Designing a minibinder against a Rieske domain

Our target is a Rieske 2Fe-2S domain-containing protein from Planctomycetota, possibly just one domain of the full protein. Rieske domains typically use an iron-sulfur cluster to pass electrons.

The target sequence is: MSRHLIAHADEFPPGSGRELTVGDRVIALFRIGDEFYAMDGICPHAGGPLGQGYVSGSRVTCPWHGWQFDVKTGRHCLTPNIVHETFPVILEDGDVYVELP

We start from an 82-residue binder with three helices: DYPMASKEEQIRELKEELRLFREGIGKKIFKEMDEFVEKMKKNGEPPLVIEIYKKRFKEYREHSKEFKRMLEKMLKDLEEDQ

Here is the predicted structure of the unmutated complex.
Amino acid sequence: MSRHLIAHADEFPPGSGRELTVGDRVIALFRIGDEFYAMDGICPHAGGPLGQGYVSGSRVTCPWHGWQFDVKTGRHCLTPNIVHETFPVILEDGDVYVELP
Amino acid sequence: DYPMASKEEQIRELKEELRLFREGIGKKIFKEMDEFVEKMKKNGEPPLVIEIYKKRFKEYREHSKEFKRMLEKMLKDLEEDQ
């Protein structure tokens, strides 16, 4: 696992998501309240950009075909056997880091 | 954590997704992928980001039948559990 600085908390609105690129990965980072969650940013359905999706509560809706995921667990909300990859997020002194393999 | 959808809701969603596969939605999805790549190029997205998406789109095209079979198995398992 390697740690990567990907955002600063004071520039990231609560209830929002953002697409970020770290190394050879597209990451979707979400802020829910004061907590941050990271997922693989490319929807497993058809490759839609999850970091550009619609955030409501702890769910993101892919803007392409409307698949919804719990951002905390990566689980598809209707078909929970579909689990999208998530990554640990660390918040230190206002800096947001993601841990990637 | 959101509550899981009911078994009936899951079955309905899987049936609808499989119906779209049968109606040729895959060709529309491939067109959407191509259009998204062109949009990223037009918007000046870094070549690395574009290549990451292109690789994932290639994987989808190559494994779309396997994805369909996975959905079919999930539906069968849910219906047999009734």

The site on the target centers on the loops running from Gly41 to Pro49, around His65, and from His76 to His84, flanked by strand residues such as Val26, Asp40 and Trp67. Every structure here is a prediction, and every binding outcome is inferred from those predictions, with nothing measured. Each candidate is built from the best design so far, which we call the parent, and compared with it.

We begin with Gln10Met, Glu17Asp, Met33Gly and Phe67Pro together. Here's the deal with this candidate: it is predicted to bind far worse. In the parent, these positions meet the target's Leu78, His45, Ala46 and Trp67, respectively; now no reliable complex emerges. Glycine and proline both tend to destabilize helices, but we cannot single out a culprit.

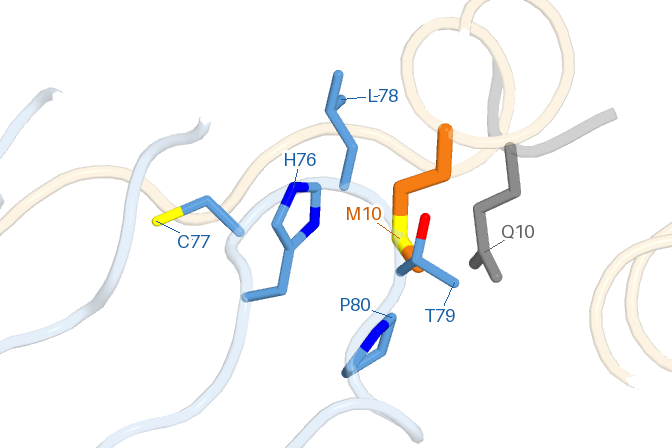
Gln10Met, overlaid on the parent's pose near target His76 to Pro80, with the old side chain gray, the new one orange and target residues blue. Dashes in these pictures mark polar contacts in a single prediction; some don't hold up in repeat predictions, and the text doesn't count them.

Predicted binding with Ile52Leu worsens sharply. The isoleucine, on the third helix, rests against target Asp24, Arg25 and Val26, and with leucine the binder finds no convincing placement. The two are isomers, so this patch appears to care about where the side chain branches.

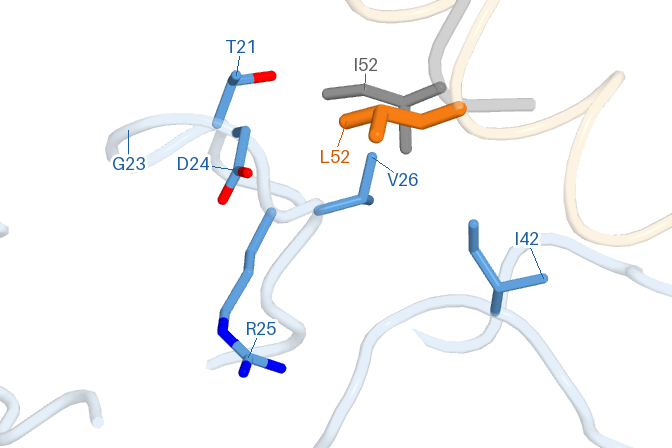
Ile52Leu beside target Asp24, Arg25 and Val26.

The Gln10Asn candidate is a better predicted binder than the parent. The shorter amide, on the first helix, still lies against target Leu78. Around it, the binder's N-terminal loop rearranges: Pro3 gains a backbone hydrogen bond to target Gln68 and Met4 reaches target Cys77, while Ala5 and Glu13 let go of target Leu78. The benefit may come from this resettling. We carry Asn10 forward.

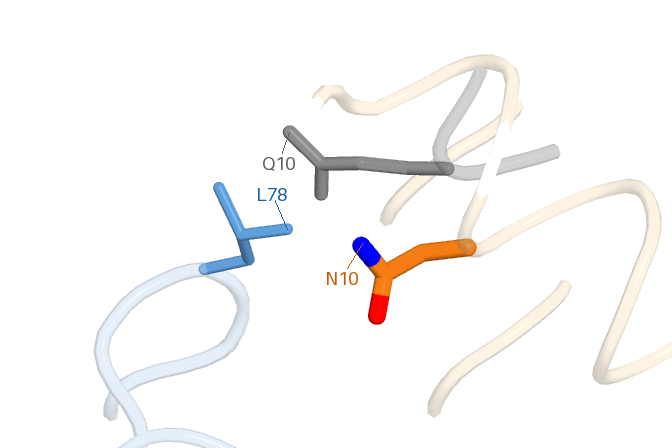
Gln10Asn beside target Leu78, with the old binder overlaid on the new pose.

Pro3Glu leaves us with a weaker binder, by prediction. The backbone hydrogen bond to target Gln68 disappears, as do those from binder Tyr2 to target Arg59 and binder Ala5 to target Gln68. Proline's rigidity probably helps hold this loop in place.

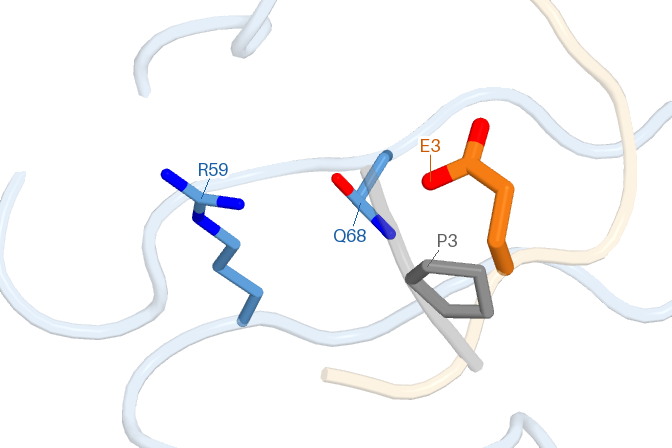
Pro3Glu near target Arg59 and Gln68.

Per the model, binding after Asp1Gly moves downward. The aspartate only grazes target Ser56, yet with glycine the binder's loop loses its backbone bonds to target Gln68, and Met4 leaves target Leu78. A lightly touching residue may still steady its neighbors.

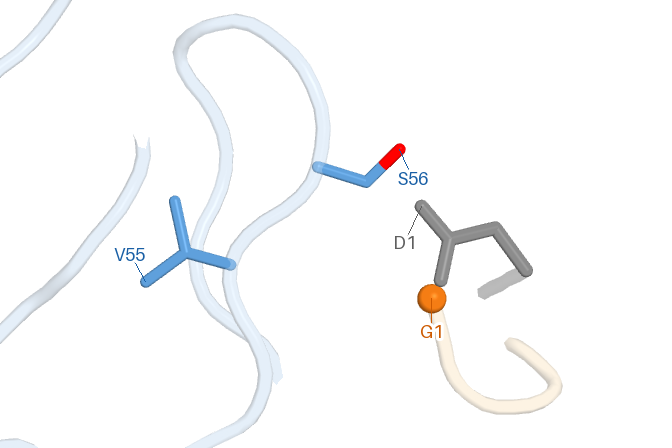
Asp1Gly near target Val55 and Ser56.

Now take Glu17Arg: the prediction is that it binds far worse. The glutamate, on the first helix, hydrogen bonds to target His45, and with arginine there is no trustworthy pose. A carboxylate can accept a hydrogen bond from histidine, a role that the longer, positive arginine is poorly suited to fill.

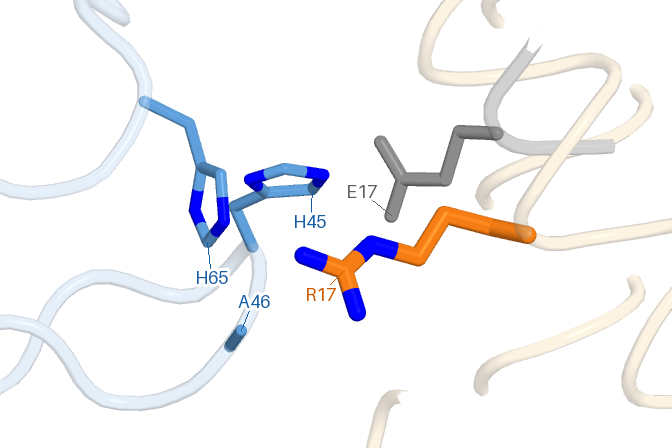
Glu17Arg near target His45, Ala46 and His65.

Modelled binding with Met74Lys falls steeply. This third-helix methionine nestles among target Trp67, His76, Thr79 and Ile82, and the lysine candidate fails to dock convincingly. Lysine is similarly long and flexible, but covering its charge in that partly hydrophobic patch is likely costly.

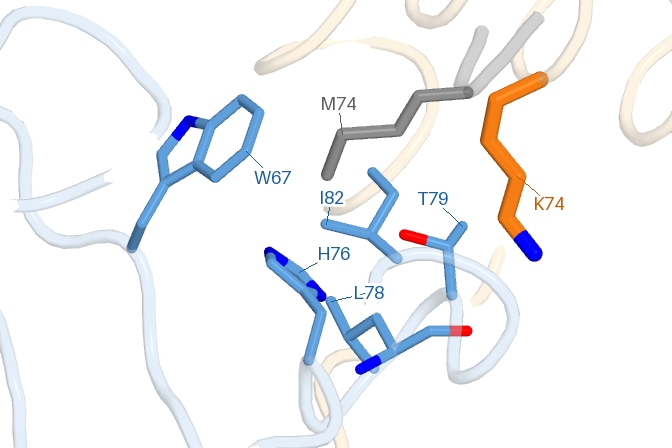
Met74Lys, overlaid on the parent's pose among target Trp67, His76, Thr79 and Ile82.

Against the target, Asp1Leu is expected to bind worse than the parent. Leucine finds no lasting partner in place of the light touch on target Ser56, and the binder's loop loses contacts with target Arg59, Gln68 and Cys77. As glycine also falls short, aspartate's polarity or charge may help position the loop.

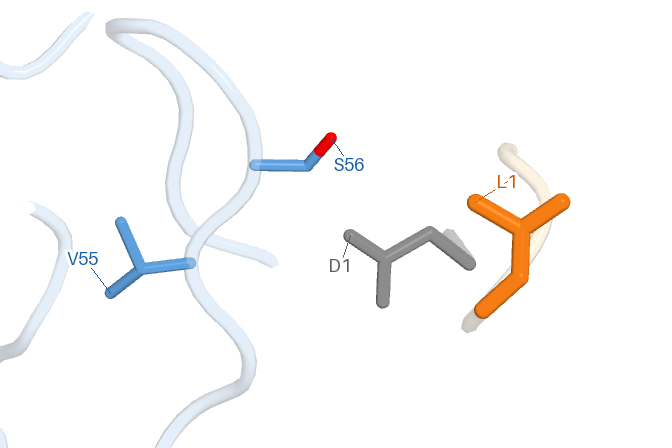
Asp1Leu near target Val55 and Ser56.

Ser6Gln makes for a weaker predicted binder. The serine brushes target Leu78, whereas glutamine holds on to nothing. Binder Lys7 picks up that leucine, but the loop's backbone bonds to target Arg59 and Gln68 go. Serine often caps the start of a helix, so the effect may be indirect.

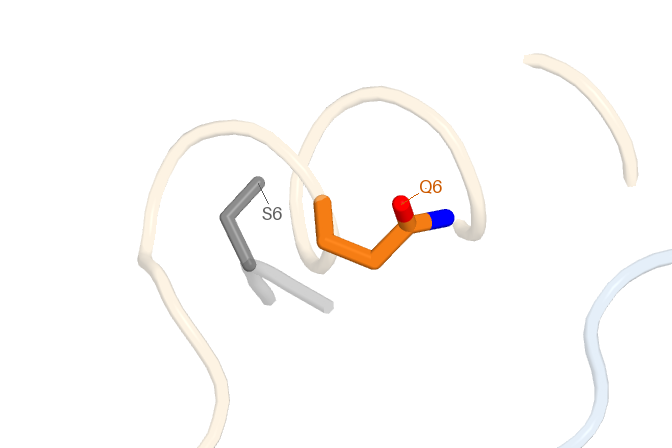
Ser6Gln, with no target residue close enough to draw.

After Tyr2Val, Glu17Val, Tyr60Gln and Met74Ile together, modelled binding moves far downward. Positions 2, 17 and 74 all lose steady contact with the target. Where binder Tyr60 hydrogen bonds to the backbone of target Cys43 and covers Pro44, Ala46 and Gly47, glutamine only skims the loop. The single substitutions we have seen make 17 and 74 plausible suspects, though nothing is isolated here.

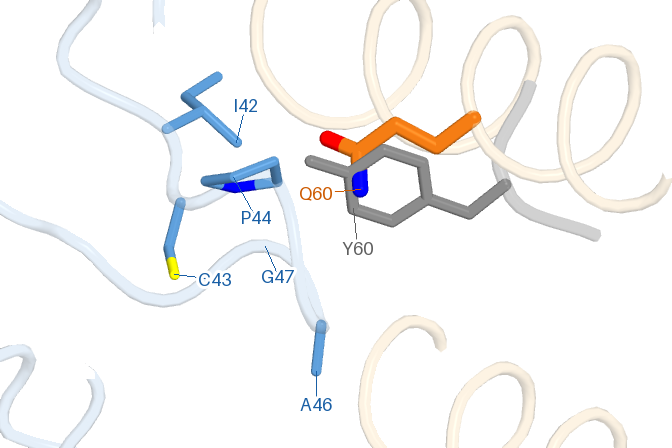
Tyr60Gln beside target Ile42, Cys43, Pro44, Ala46 and Gly47.

Here's the story with Leu71Gln: it is predicted to bind much worse. This third-helix position trades packing against target Trp67 for a hydrogen bond to target His45. Binder Met70 also loses that tryptophan, and binder Tyr60 loses target Pro44. The new bond apparently cannot pay for the lost hydrophobic packing.

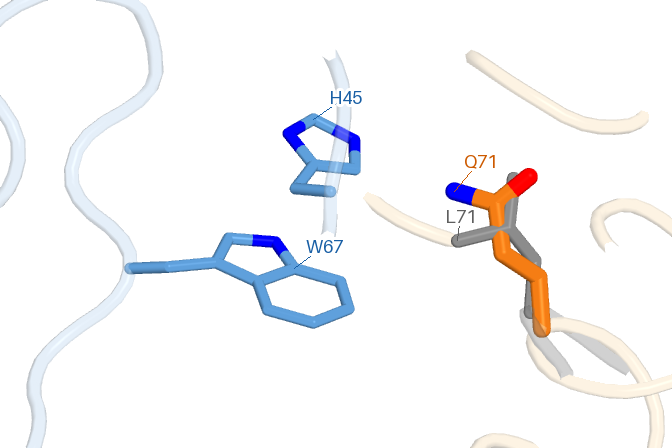
Leu71Gln near target His45 and Trp67.

Computed binding with Leu14Pro, Tyr60His, Phe67Ile and Met70Leu worsens greatly. In the parent, binder Leu14 and Met70 touch target Trp67, Phe67 meets target His45, and Tyr60 covers the loop around target Pro44. The candidate has no dependable pose. Proline inside the first helix is a concern, but any of these could contribute.

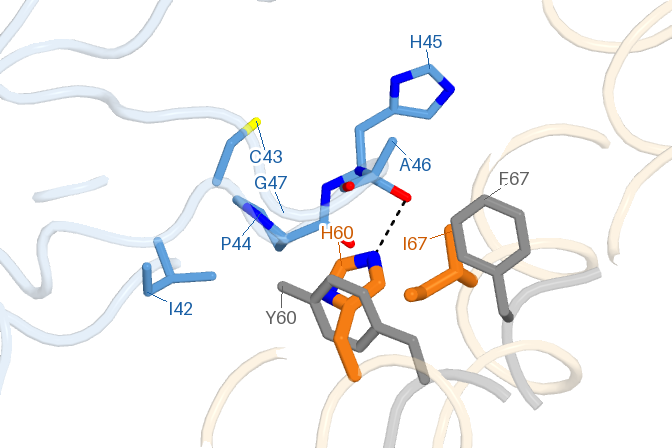
Tyr60His and Phe67Ile along target Ile42 to Gly47.

With Leu78Val, the candidate is a worse predicted binder than the parent. The binder's Leu78, late in the third helix, leans on the target's own Leu78 and Thr79. Valine scarcely reaches them, which suggests that length matters here.

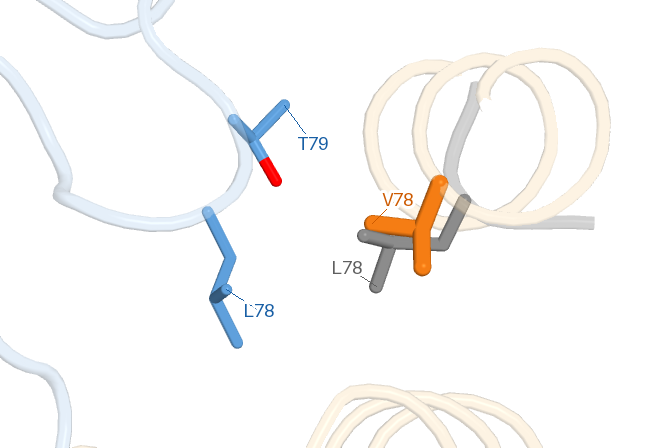
Binder Leu78Val facing target Leu78 and Thr79.

Tyr60Trp leaves the binder about equally good in the prediction. The hydrogen bond moves from the backbone of target Cys43 to that of His45, and the ring keeps target Ala46 while giving up Pro44 and Gly47. This loop seems to accept more than one hydrogen bond donor. The parent keeps its tyrosine.

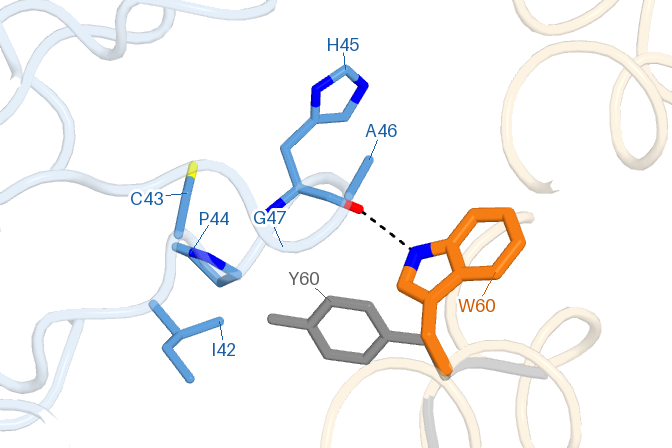
Tyr60Trp against target Cys43, His45 and Ala46.

According to the model, binding after Glu32Ser drops a long way. The glutamate, on the second helix, hydrogen bonds to target His65; with serine, no credible complex forms. Serine is uncharged and probably too short to take over.

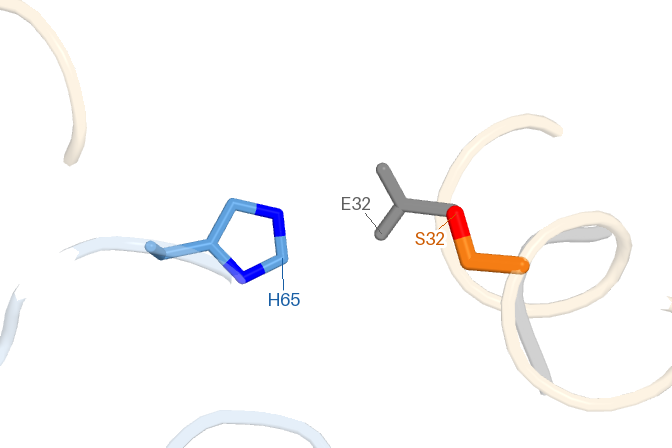
Glu32Ser near target His65.

So here's the deal with Glu13Phe: it is predicted to bind far better. The glutamate, on the first helix, hardly touches target His65, whereas phenylalanine packs against target Trp67, His76, Leu78 and Thr79. An aromatic ring plausibly fills a hydrophobic surface that the carboxylate leaves unused. The N-terminal loop also shifts, giving up its backbone bonds to target Arg59 and Gln68 as binder Asp1 forms a salt bridge with target Lys72. Phe13 joins Asn10 in the parent.

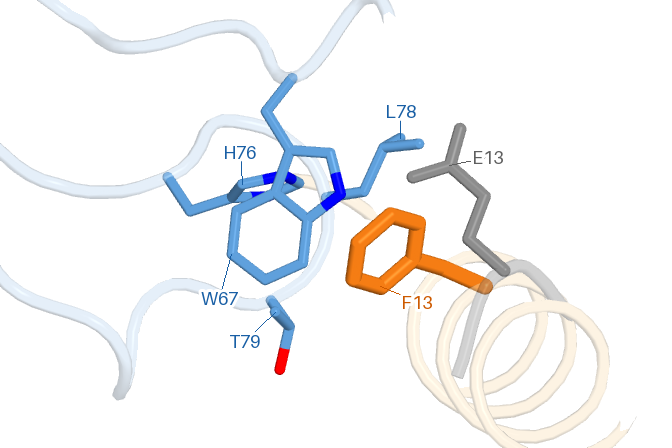
Glu13Phe among target Trp67, His76, Leu78 and Thr79, with the old binder overlaid on the new pose.

Expected binding with Glu32Leu worsens markedly. Leucine packs against target Trp64 but cannot hydrogen bond to target His65, and the binder's N-terminus loses its new contacts. With both serine and leucine faring badly, the glutamate's bond to histidine looks important.

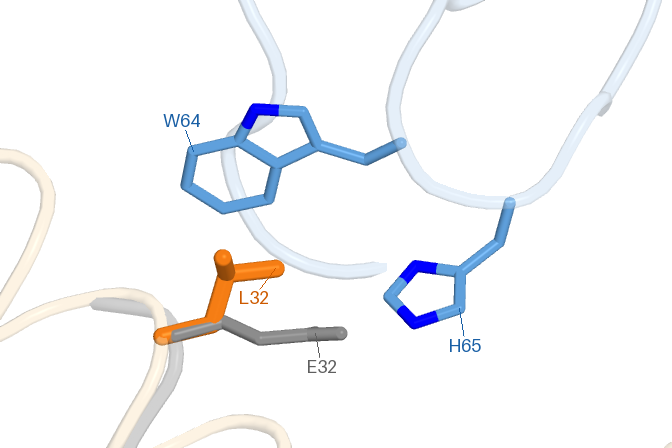
Glu32Leu near target Trp64 and His65.

Combining Tyr2Val, Ile25Leu, Met33Gln and Tyr60Gln gives a better predicted binder than the parent. Val2 lies against target Arg59 and Asp70, and Leu25, where isoleucine had no steady partner, brushes target His45 and His65. Gln33 replaces packing on target Ala46 with a hydrogen bond to its backbone. Gln60 gives up the ring's packing but bonds to the backbones of target Cys43 and Gly47.

Amides suit exposed backbone, which may explain the gain, although no substitution can claim it alone. Notice that Tyr2Val and Tyr60Gln also appear in an earlier, much poorer candidate, so context matters. All four are carried forward.

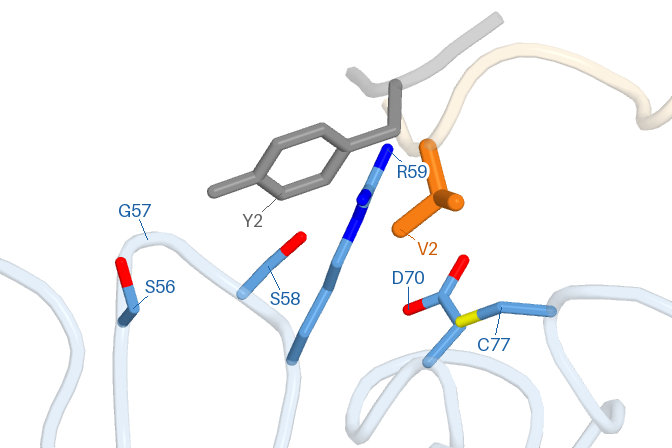
Tyr2Val near target Ser56, Arg59 and Asp70.

Ile52Val, Gln60Arg, Phe67Ala and Leu71Glu together leave a far weaker predicted binder, with no reliable pose. They shrink the side chains facing target Val26 and Trp67, replace the amide bonded to the backbones of target Cys43 and Gly47, and put a charge where leucine grazes target Ile82. We cannot divide the blame.

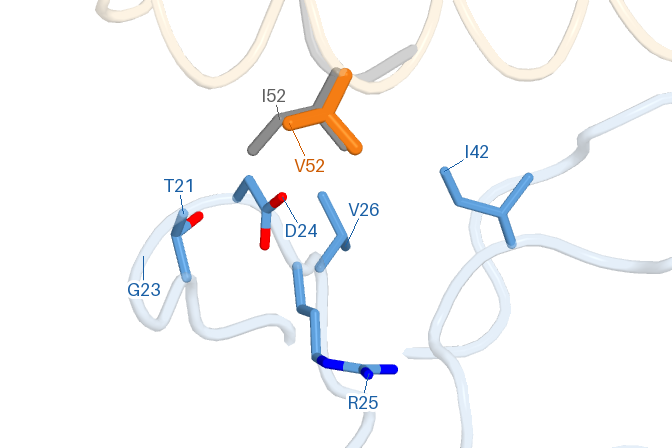
Ile52Val beside target Asp24, Arg25 and Val26.

The best design overall therefore carries Tyr2Val, Gln10Asn, Glu13Phe, Ile25Leu, Met33Gln and Tyr60Gln. It has a confidently modelled interface and is predicted to bind far better than the starting design.

Its sequence is: DVPMASKEENIRFLKEELRLFREGLGKKIFKEQDEFVEKMKKNGEPPLVIEIYKKRFKEQREHSKEFKRMLEKMLKDLEEDQ

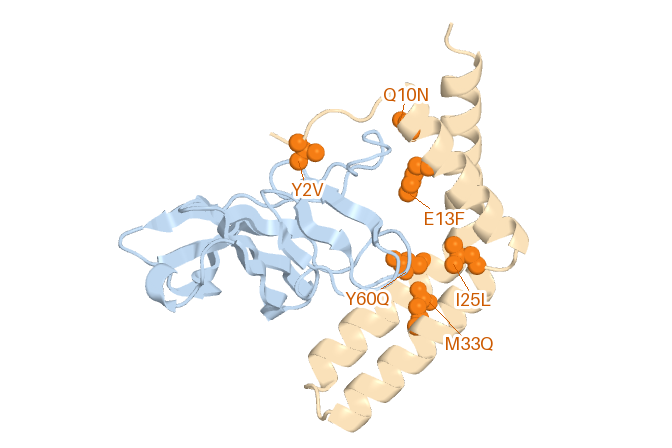
The final complex, with the target pale blue, the binder pale orange and the side chains that differ from the start as orange spheres.

So what does this target want? The predictions favor hydrophobic cover from target Trp67 across to Ile82: phenylalanine at binder position 13, methionine at 74 and leucines at 71 and 78, alongside Phe67 and Met70. They favor glutamates at binder positions 17 and 32, facing target His45 and His65, and isoleucine at 52 against target Val26. Asparagine at 10 is preferred to glutamine. The backbone from target Cys43 to Gly47 suits hydrogen bond donors, supplied in the best design by glutamines at 33 and 60. Binder Phe36, Tyr53, Arg56 and Phe57 also contribute contacts, including Arg56's salt bridge to target Asp40, but are never varied.

The predictions argue against putting polar or charged side chains at binder positions 71 and 74, replacing either histidine-facing glutamate, reshaping Ile52 or shortening Leu78. They also favor leaving the binder's Asp1, Pro3 and Ser6 alone, since even residues at the edge of the interface can move their neighbors.